# Designing a minibinder against an Hpt domain

A histidine sits on one of the helices of this binding site, near a glycine and a group of phenylalanines. The target is an Hpt domain-containing protein from Euryhalocaulis, or possibly one domain of it. Hpt domains typically use a histidine to relay phosphoryl groups between signalling proteins.

Target sequence: MDEDEARRSTEQAIALFRSRFIERCANDAEAVRAWRKGRLSDDQDIISRLHKLAGLAGTFGFPELGREAAGIEDALSDGDEVSDAAWDSFLTRVDDVVSGSEDPVQGNPGE

Starting binder, 80 residues: SSREFWRIYRKYRKLPSREIVRIARENGFTLEEILEPVLLELFGVGDDPDVAKLVRAFYNQYRGDEEGFERLVIRLLARV

Every structure and outcome here is computed by structure prediction, and none is measured. A script chooses the mutations, always in the binder, and each mutant is made from and compared with the best design so far, called the working design.

In the starting model, binder helix 3 sets Phe43 against target Phe17, Phe21, Leu56 and Phe60. Helix 4 runs past target Thr10, Ile14 and Phe17, while binder Asp48 and Asp50 pair with target Arg20. Helix 5 reaches target His51, Gly55 and Thr59.

Mutant 1. For the binder carrying Asp50Ala + Val51Glu, predicted association is strongly disfavored relative to the working design. Binder Asp50 normally forms a salt bridge with target Arg20 and lies against Leu16 and Phe17, and binder Val51 also meets Phe17. The mutant has no reliable placement on the target. Putting a carboxylate beside an aromatic face may be costly, but the two mutations cannot be separated.

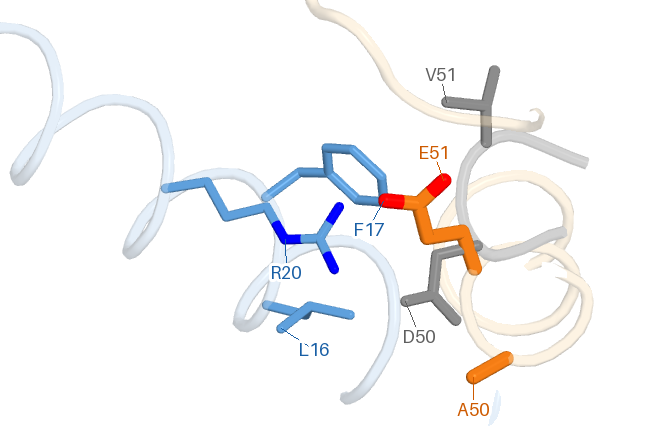
Asp50Ala + Val51Glu laid onto the earlier pose near target Leu16, Phe17 and Arg20, with old side chains gray, new ones orange and target residues blue. Dashes in these pictures mark polar contacts in a single prediction; the discussion ignores those that don't recur across predictions.

Mutant 2. The binder with Phe58Tyr should bind far less avidly than the working design, by prediction. In helix 4, Phe58 rests against target Ile14, Thr59 and Pro109. Tyrosine keeps Thr59 and hydrogen-bonds to its backbone but loses the other two, and binder Gln61 also leaves Pro109. The new hydrogen bond apparently cannot repay the lost nonpolar contact.

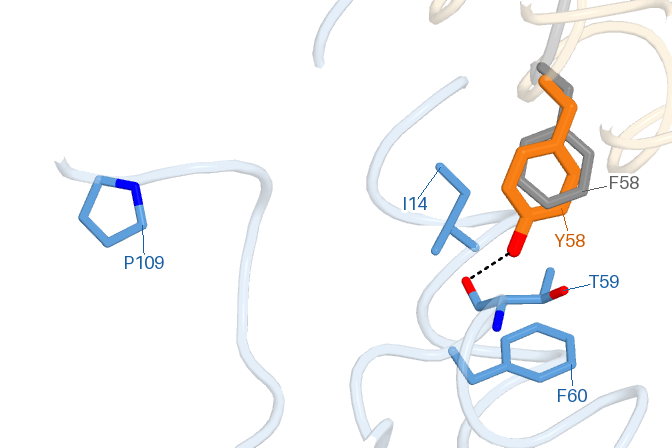
Phe58Tyr with target Ile14, Thr59, Phe60 and Pro109.

Mutant 3. The Phe43Tyr + Leu54Ala variant is predicted to be a much worse binder than the working design. Binder Phe43 loses its purely nonpolar ring, and Leu54, which covers target Ile14 and Phe17 from helix 4, shrinks to a methyl group. No dependable pose emerges. Either change could disturb the hydrophobic patch around target Phe17.

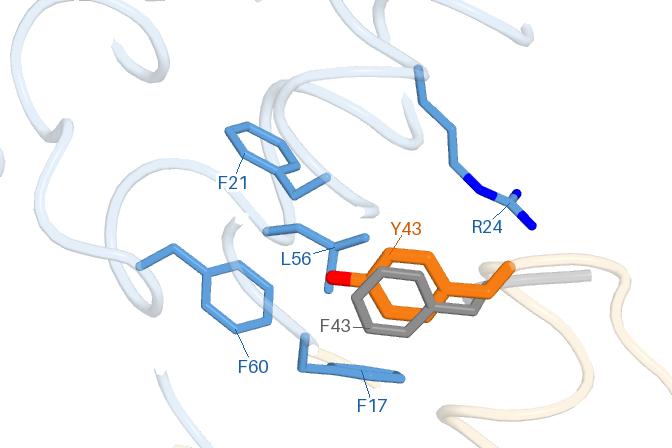
Phe43Tyr with target Phe17, Phe21, Arg24, Leu56 and Phe60.

Mutant 4. Leu54Phe + Phe58His gives a probable impairment in predicted binding. Binder Phe54 keeps target Ile14 and Phe17 and adds Phe60, but His58 retains only Thr59. Small gains elsewhere come with losses, including the hydrogen bond from binder Arg75 to target Thr59. The smaller, more polar ring at 58 is a plausible cause, though it is not tested alone.

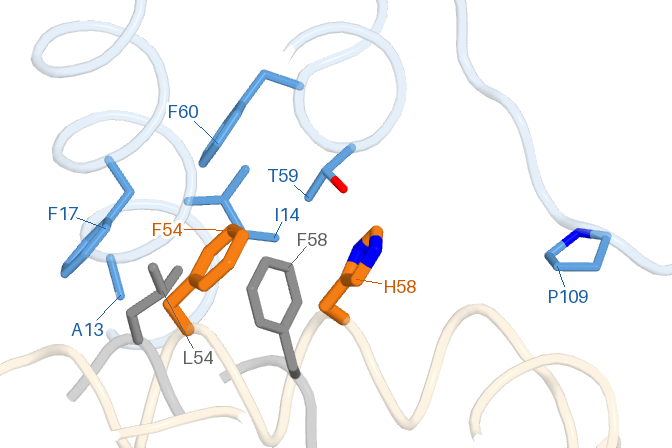
Leu54Phe + Phe58His with target Ile14, Phe17, Thr59, Phe60 and Pro109.

Mutant 5. With Phe58Lys, modelled association is disfavored relative to the working design. Lysine only grazes target Thr59 and Pro109 and no longer meets Ile14, although binder Tyr62 gains a hydrogen bond to the Pro109 backbone. A flexible, charged chain seems a poor substitute for a flat nonpolar ring here.

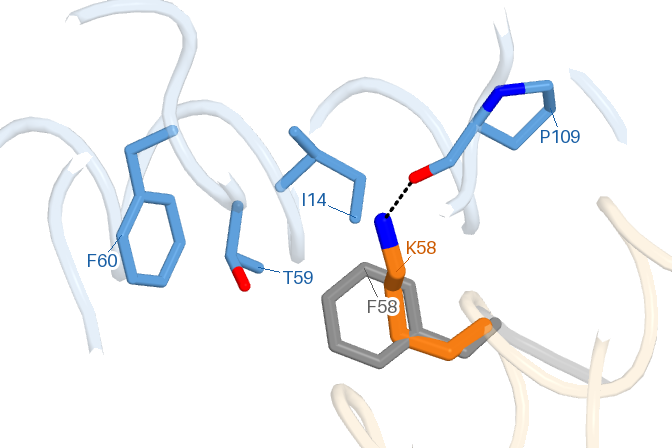
Phe58Lys with target Ile14, Thr59, Phe60 and Pro109.

Mutant 6. The binder with Phe43Asn is expected to bind far less avidly than the working design. Where phenylalanine contacts four hydrophobic target residues, asparagine just brushes Arg24 and Leu56. Binder Asp50 also loses target Leu16, and binder Val51 loses Phe17. This single mutation suggests that the ring anchors the surrounding interface.

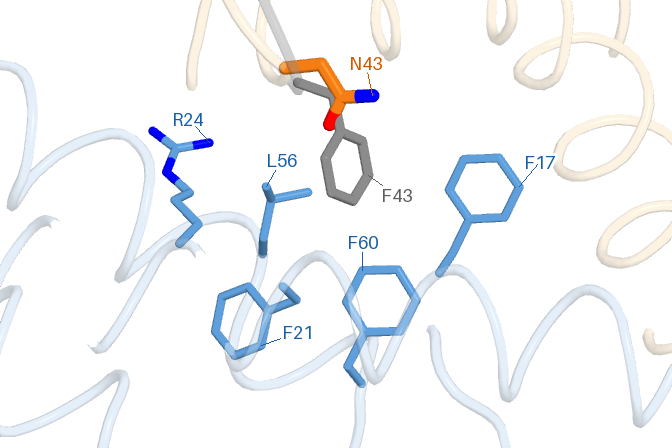
Phe43Asn with target Phe17, Phe21, Arg24, Leu56 and Phe60.

Mutant 7. The Glu41Asn + Gln61Leu variant is a better predicted binder than the working design. In helix 3, Glu41 hardly reaches target Lys52, whereas Asn41 hydrogen-bonds to it. In helix 4, Leu61 keeps glutamine's contacts with target Ile14 and Pro109, both natural partners for leucine, though not Thr10. Either mutation may be responsible, and both enter the working design.

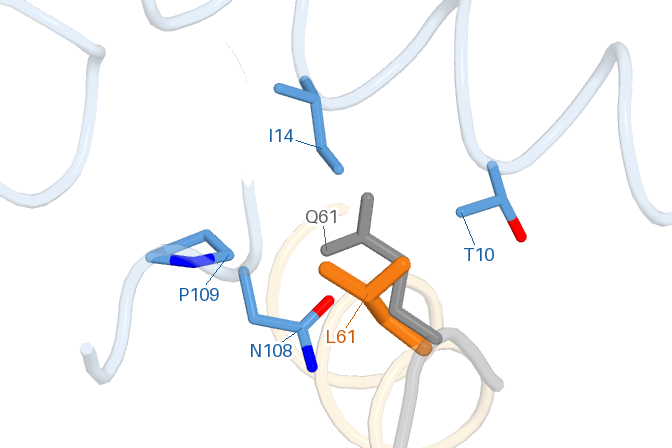
Gln61Leu with target Thr10, Ile14, Asn108 and Pro109.

Mutant 8. Arg79Tyr brings a probable improvement in computed binding. In helix 5, Arg79 lies across target His51, Ala54 and Gly55, with hydrogen bonds to His51 and a salt bridge to Glu73. Tyrosine gives up the salt bridge and the side-chain hydrogen bonds but keeps the packing and its own backbone's bond to His51. A ring may suit the shallow surface left by alanine and glycine. Tyr79 is carried forward.

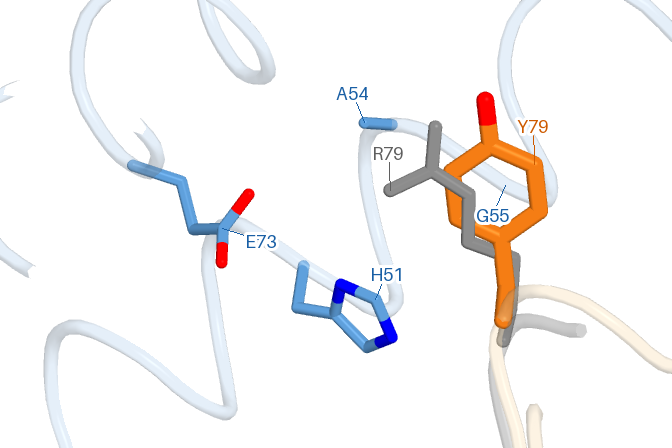
Arg79Tyr with target His51, Ala54, Gly55 and Glu73.

Mutant 9. For Arg75Gln + Tyr79Lys, predicted association is heavily disfavored relative to the working design. Binder Arg75 hydrogen-bonds to target Thr59 and the backbones of Gly55 and Pro109, while the shorter glutamine merely rests on Gly110. Lys79 keeps the backbone bond to target His51 but packs only against Gly55. Binder Tyr62 and Leu72 also lose target Gly110. Both substitutions shed contacts, so neither can take sole blame.

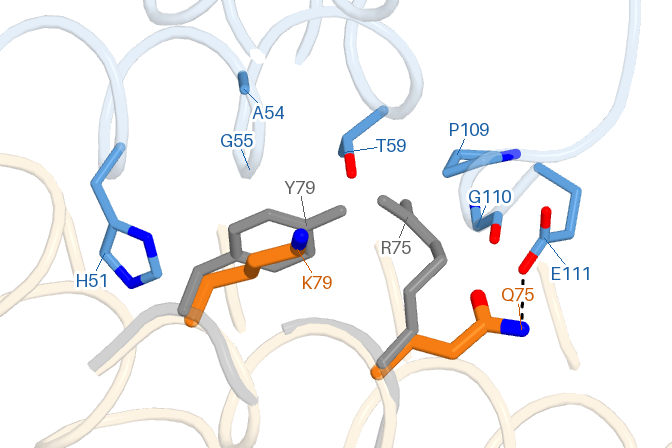
Arg75Gln + Tyr79Lys with target His51, Ala54, Gly55, Thr59, Pro109 and Gly110.

Mutant 10. The binder with Phe58Trp + Val80Gln is expected to bind much less avidly than the working design. Tryptophan keeps all of Phe58's partners and adds target Phe60, while the binder's last residue skims target His51 before and after. Yet binder Asn41 loses its hydrogen bond to target Lys52, and binder Phe43 loses Phe21. The larger ring may nudge helix 3 out of place, although a role for Gln80 remains possible.

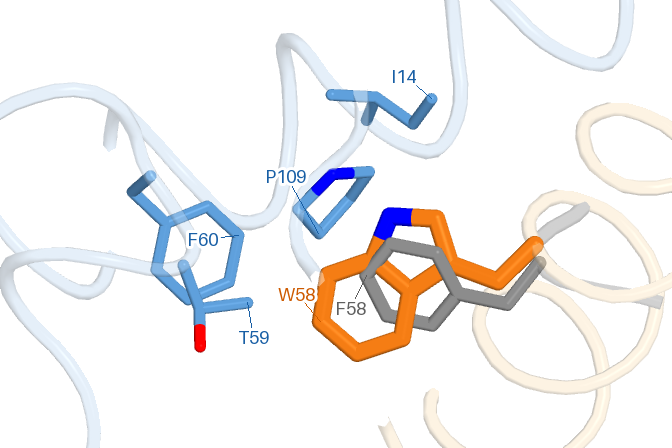
Phe58Trp with target Ile14, Thr59, Phe60 and Pro109.

Mutant 11. The Leu54Met + Ala57Arg variant is modelled as a far worse binder than the working design. Binder Leu54 normally meets target Ile14 and Phe17, and Ala57 sits against Thr10. The mutant cannot be placed with confidence. Arginine may be too large for a position so near the target helix, but methionine could also contribute.

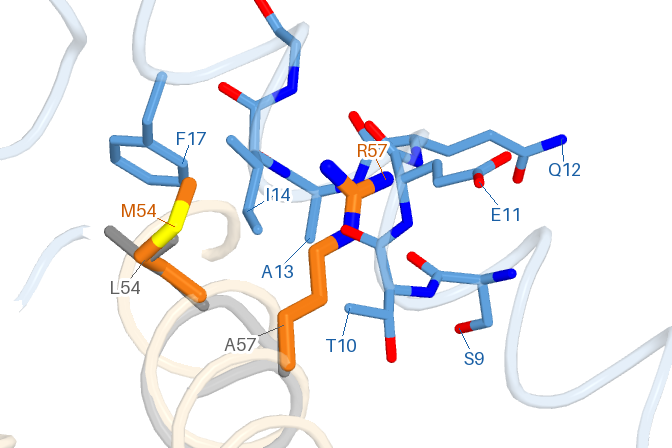
Leu54Met + Ala57Arg laid onto the earlier pose near target Thr10, Ala13, Ile14 and Phe17.

Mutant 12. Phe43Asp means a probable large impairment in predicted binding. Aspartate forms a salt bridge with target Arg20 but abandons Phe17, Phe21, Leu56 and Phe60. Binder Asn41 gains a backbone bond to target Lys52, while Leu72 and Arg75 lose contacts with the target's terminal loop. As with asparagine, a small polar group seems unable to replace the ring, even with a charged partner available.

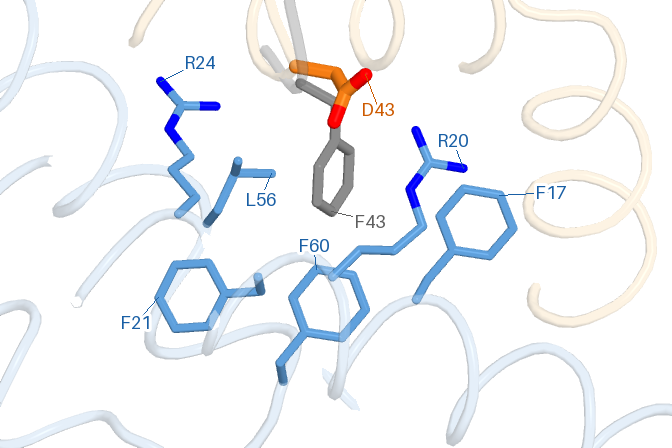
Phe43Asp with target Phe17, Arg20, Phe21, Leu56 and Phe60.

Mutant 13. With Asp50Lys + Leu61Met, computed association is on par with the working design, which stays unchanged. Lys50 still lies against target Leu16 and Phe17, but a like charge near Arg20 replaces the salt bridge. Met61 contacts target Ile14 as well as Pro109, and binder Ala57 also picks up Ile14. Either the salt bridge matters little or the extra packing offsets its loss.

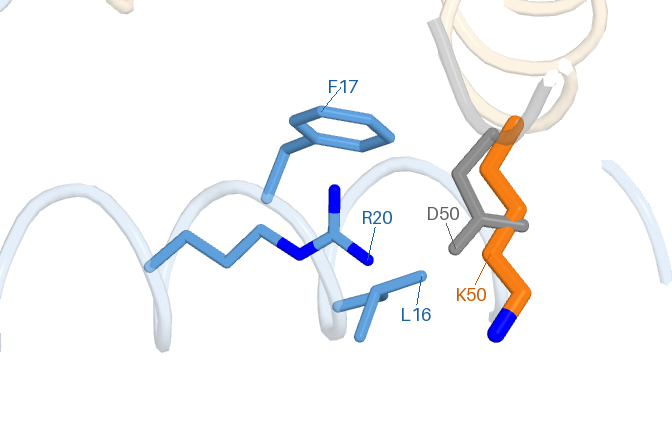
Asp50Lys with target Leu16, Phe17 and Arg20.

Mutant 14. The binder with Lys53Leu is expected to bind about as avidly as the working design, and the mutation is not kept. Both side chains only graze target Ala13 from helix 4. Added hydrophobicity presumably has little to act on here.

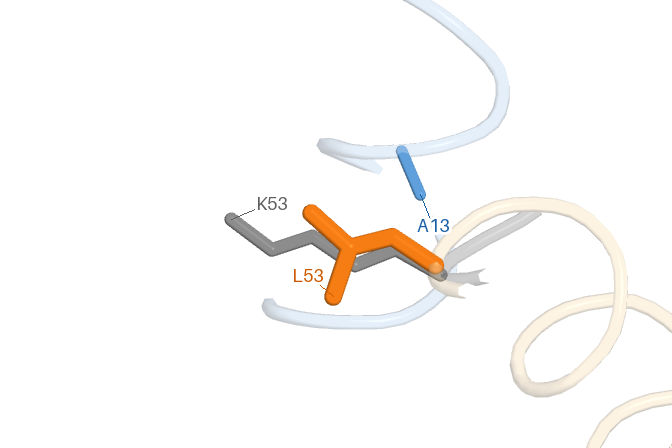
Lys53Leu with target Ala13.

Mutant 15. The Leu42Ile variant is a worse predicted binder than the working design. Both helix 3 residues hydrogen-bond through their backbone to target Arg24 and lie against Lys52 and Leu56, so their own contacts do not explain the difference. Neighboring binder Phe43 does lose target Phe21, perhaps because isoleucine's branch near the backbone shifts the local fit.

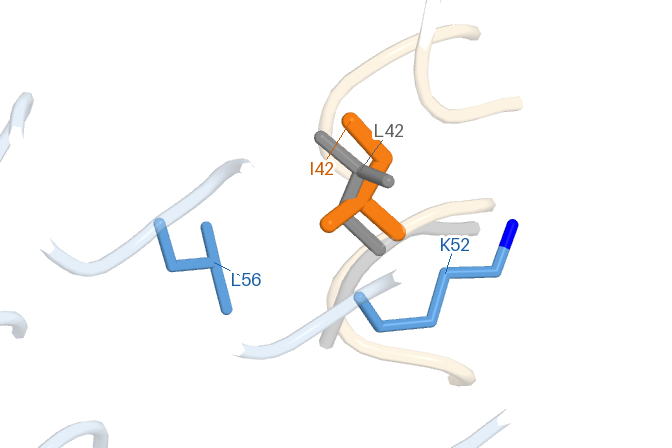
Leu42Ile with target Lys52 and Leu56.

Mutant 16. Leu76Phe is a probable wash in modelled binding and is left behind. In helix 5, Leu76 scarcely meets target Gly55 and Thr59, whereas phenylalanine settles against Leu56 and Thr59. Binder Arg75 meanwhile loses its hydrogen bond to the target Pro109 backbone, so gain and loss may cancel.

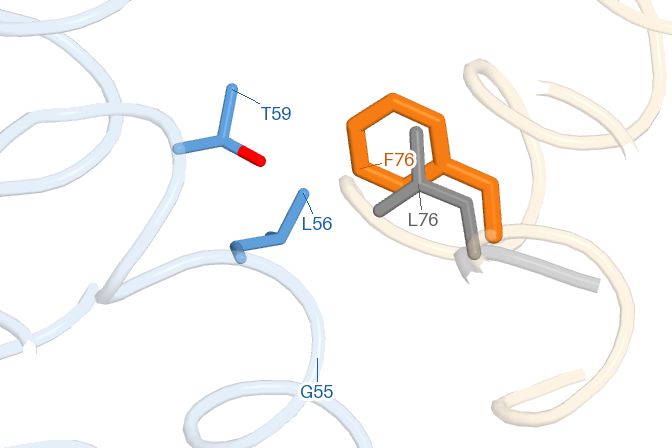
Leu76Phe with target Gly55, Leu56 and Thr59.

Mutant 17. For the binder carrying Ala57Thr, predicted association is strongly disfavored relative to the working design. Threonine adds target Ala13 and Ile14 to alanine's contact with Thr10. However, binder Asp50 loses target Leu16, Leu54 loses Ile14, and Tyr62 loses Asn108. Even modest extra bulk here appears to keep helix 4 from seating properly.

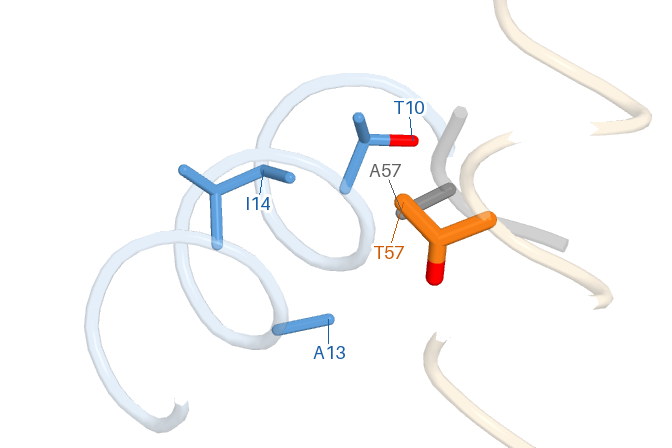
Ala57Thr with target Thr10, Ala13 and Ile14.

Mutant 18. The binder with Ala57His + Phe58Val should, in the model, bind far less avidly than the working design. The pose shifts: His57 meets target Leu16 instead of Thr10, and Val58 meets Phe17 instead of Ile14, Thr59 and Pro109. New contacts form, including binder Leu61 with target Ser9 and Gln12, but binder Phe43 loses Leu56. Crowding at 57, lost ring packing at 58, or both could drive the move.

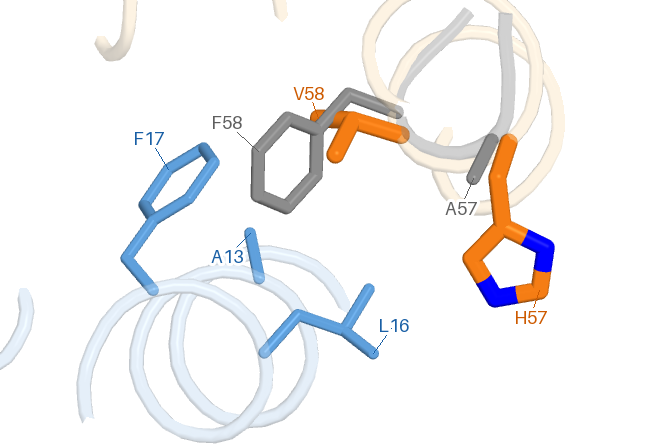
Ala57His + Phe58Val with target Ala13, Leu16 and Phe17, the old binder laid onto the new pose.

Mutant 19. The Gly44Asp + Tyr79His variant is predicted to be a better binder than the working design. In the loop after helix 3, Gly44 has no steady partner, whereas aspartate forms salt bridges with target Arg24 and Lys52. His79 keeps tyrosine's packing on target His51, Ala54 and Gly55 and hydrogen-bonds to the backbones of His51 and Gly55. Binder Asn41 and Ala78 also gain backbone bonds. Both mutations look chemically helpful, their shares are unknown, and both are kept.

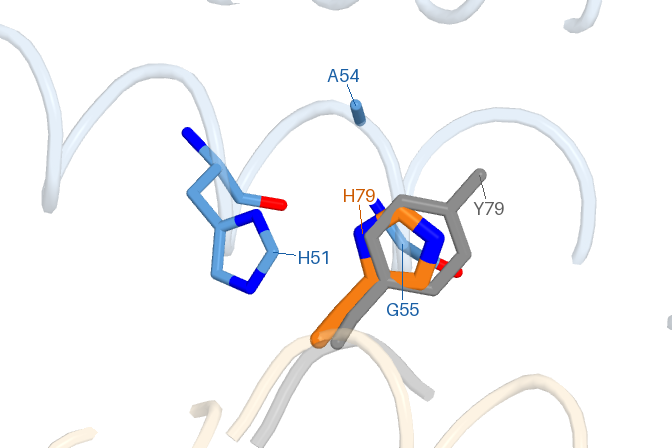
Tyr79His with target His51, Ala54 and Gly55.

Mutant 19 is the best design overall, differing from the start by Glu41Asn + Gly44Asp + Gln61Leu + Arg79His. Its predicted binding is far better than the starting binder's, and its interface is modelled with confidence.

Final binder: SSREFWRIYRKYRKLPSREIVRIARENGFTLEEILEPVLLNLFDVGDDPDVAKLVRAFYNLYRGDEEGFERLVIRLLAHV

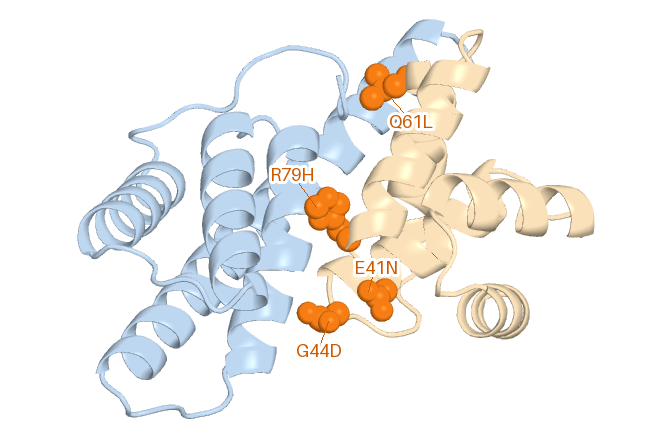
The final complex, with the target pale blue, the binder pale orange and side chains that differ from the start as orange spheres.

The predictions favor a closely fitted hydrophobic center. Binder Phe43 sits against target Phe17, Phe21, Leu56 and Phe60, and binder Phe58 against Thr59, Phe60 and Pro109; every mutant that replaces either fares worse. Leucine beats isoleucine at binder position 42, and alanine suits the tight spacing at 57. Binder Val51, Leu54 and Leu61 complete the nonpolar face, though their mutations are never tested alone.

Around that center, the favored designs offer binder Asn41 and Asp44 to target Lys52 and Arg24, keep Arg75 bonded to target Gly55 and Thr59, and lay a ring at 79 across target His51, Ala54 and Gly55. Binder Asp48 and Asp50 still pair with target Arg20, although the charge at 50 may be negotiable. Extra hydrophobic bulk at binder positions 53 and 76 brings no predicted gain. The models argue against polar replacements at 43 and 58, anything larger than alanine at 57, and new contacts won by unseating the neighbors.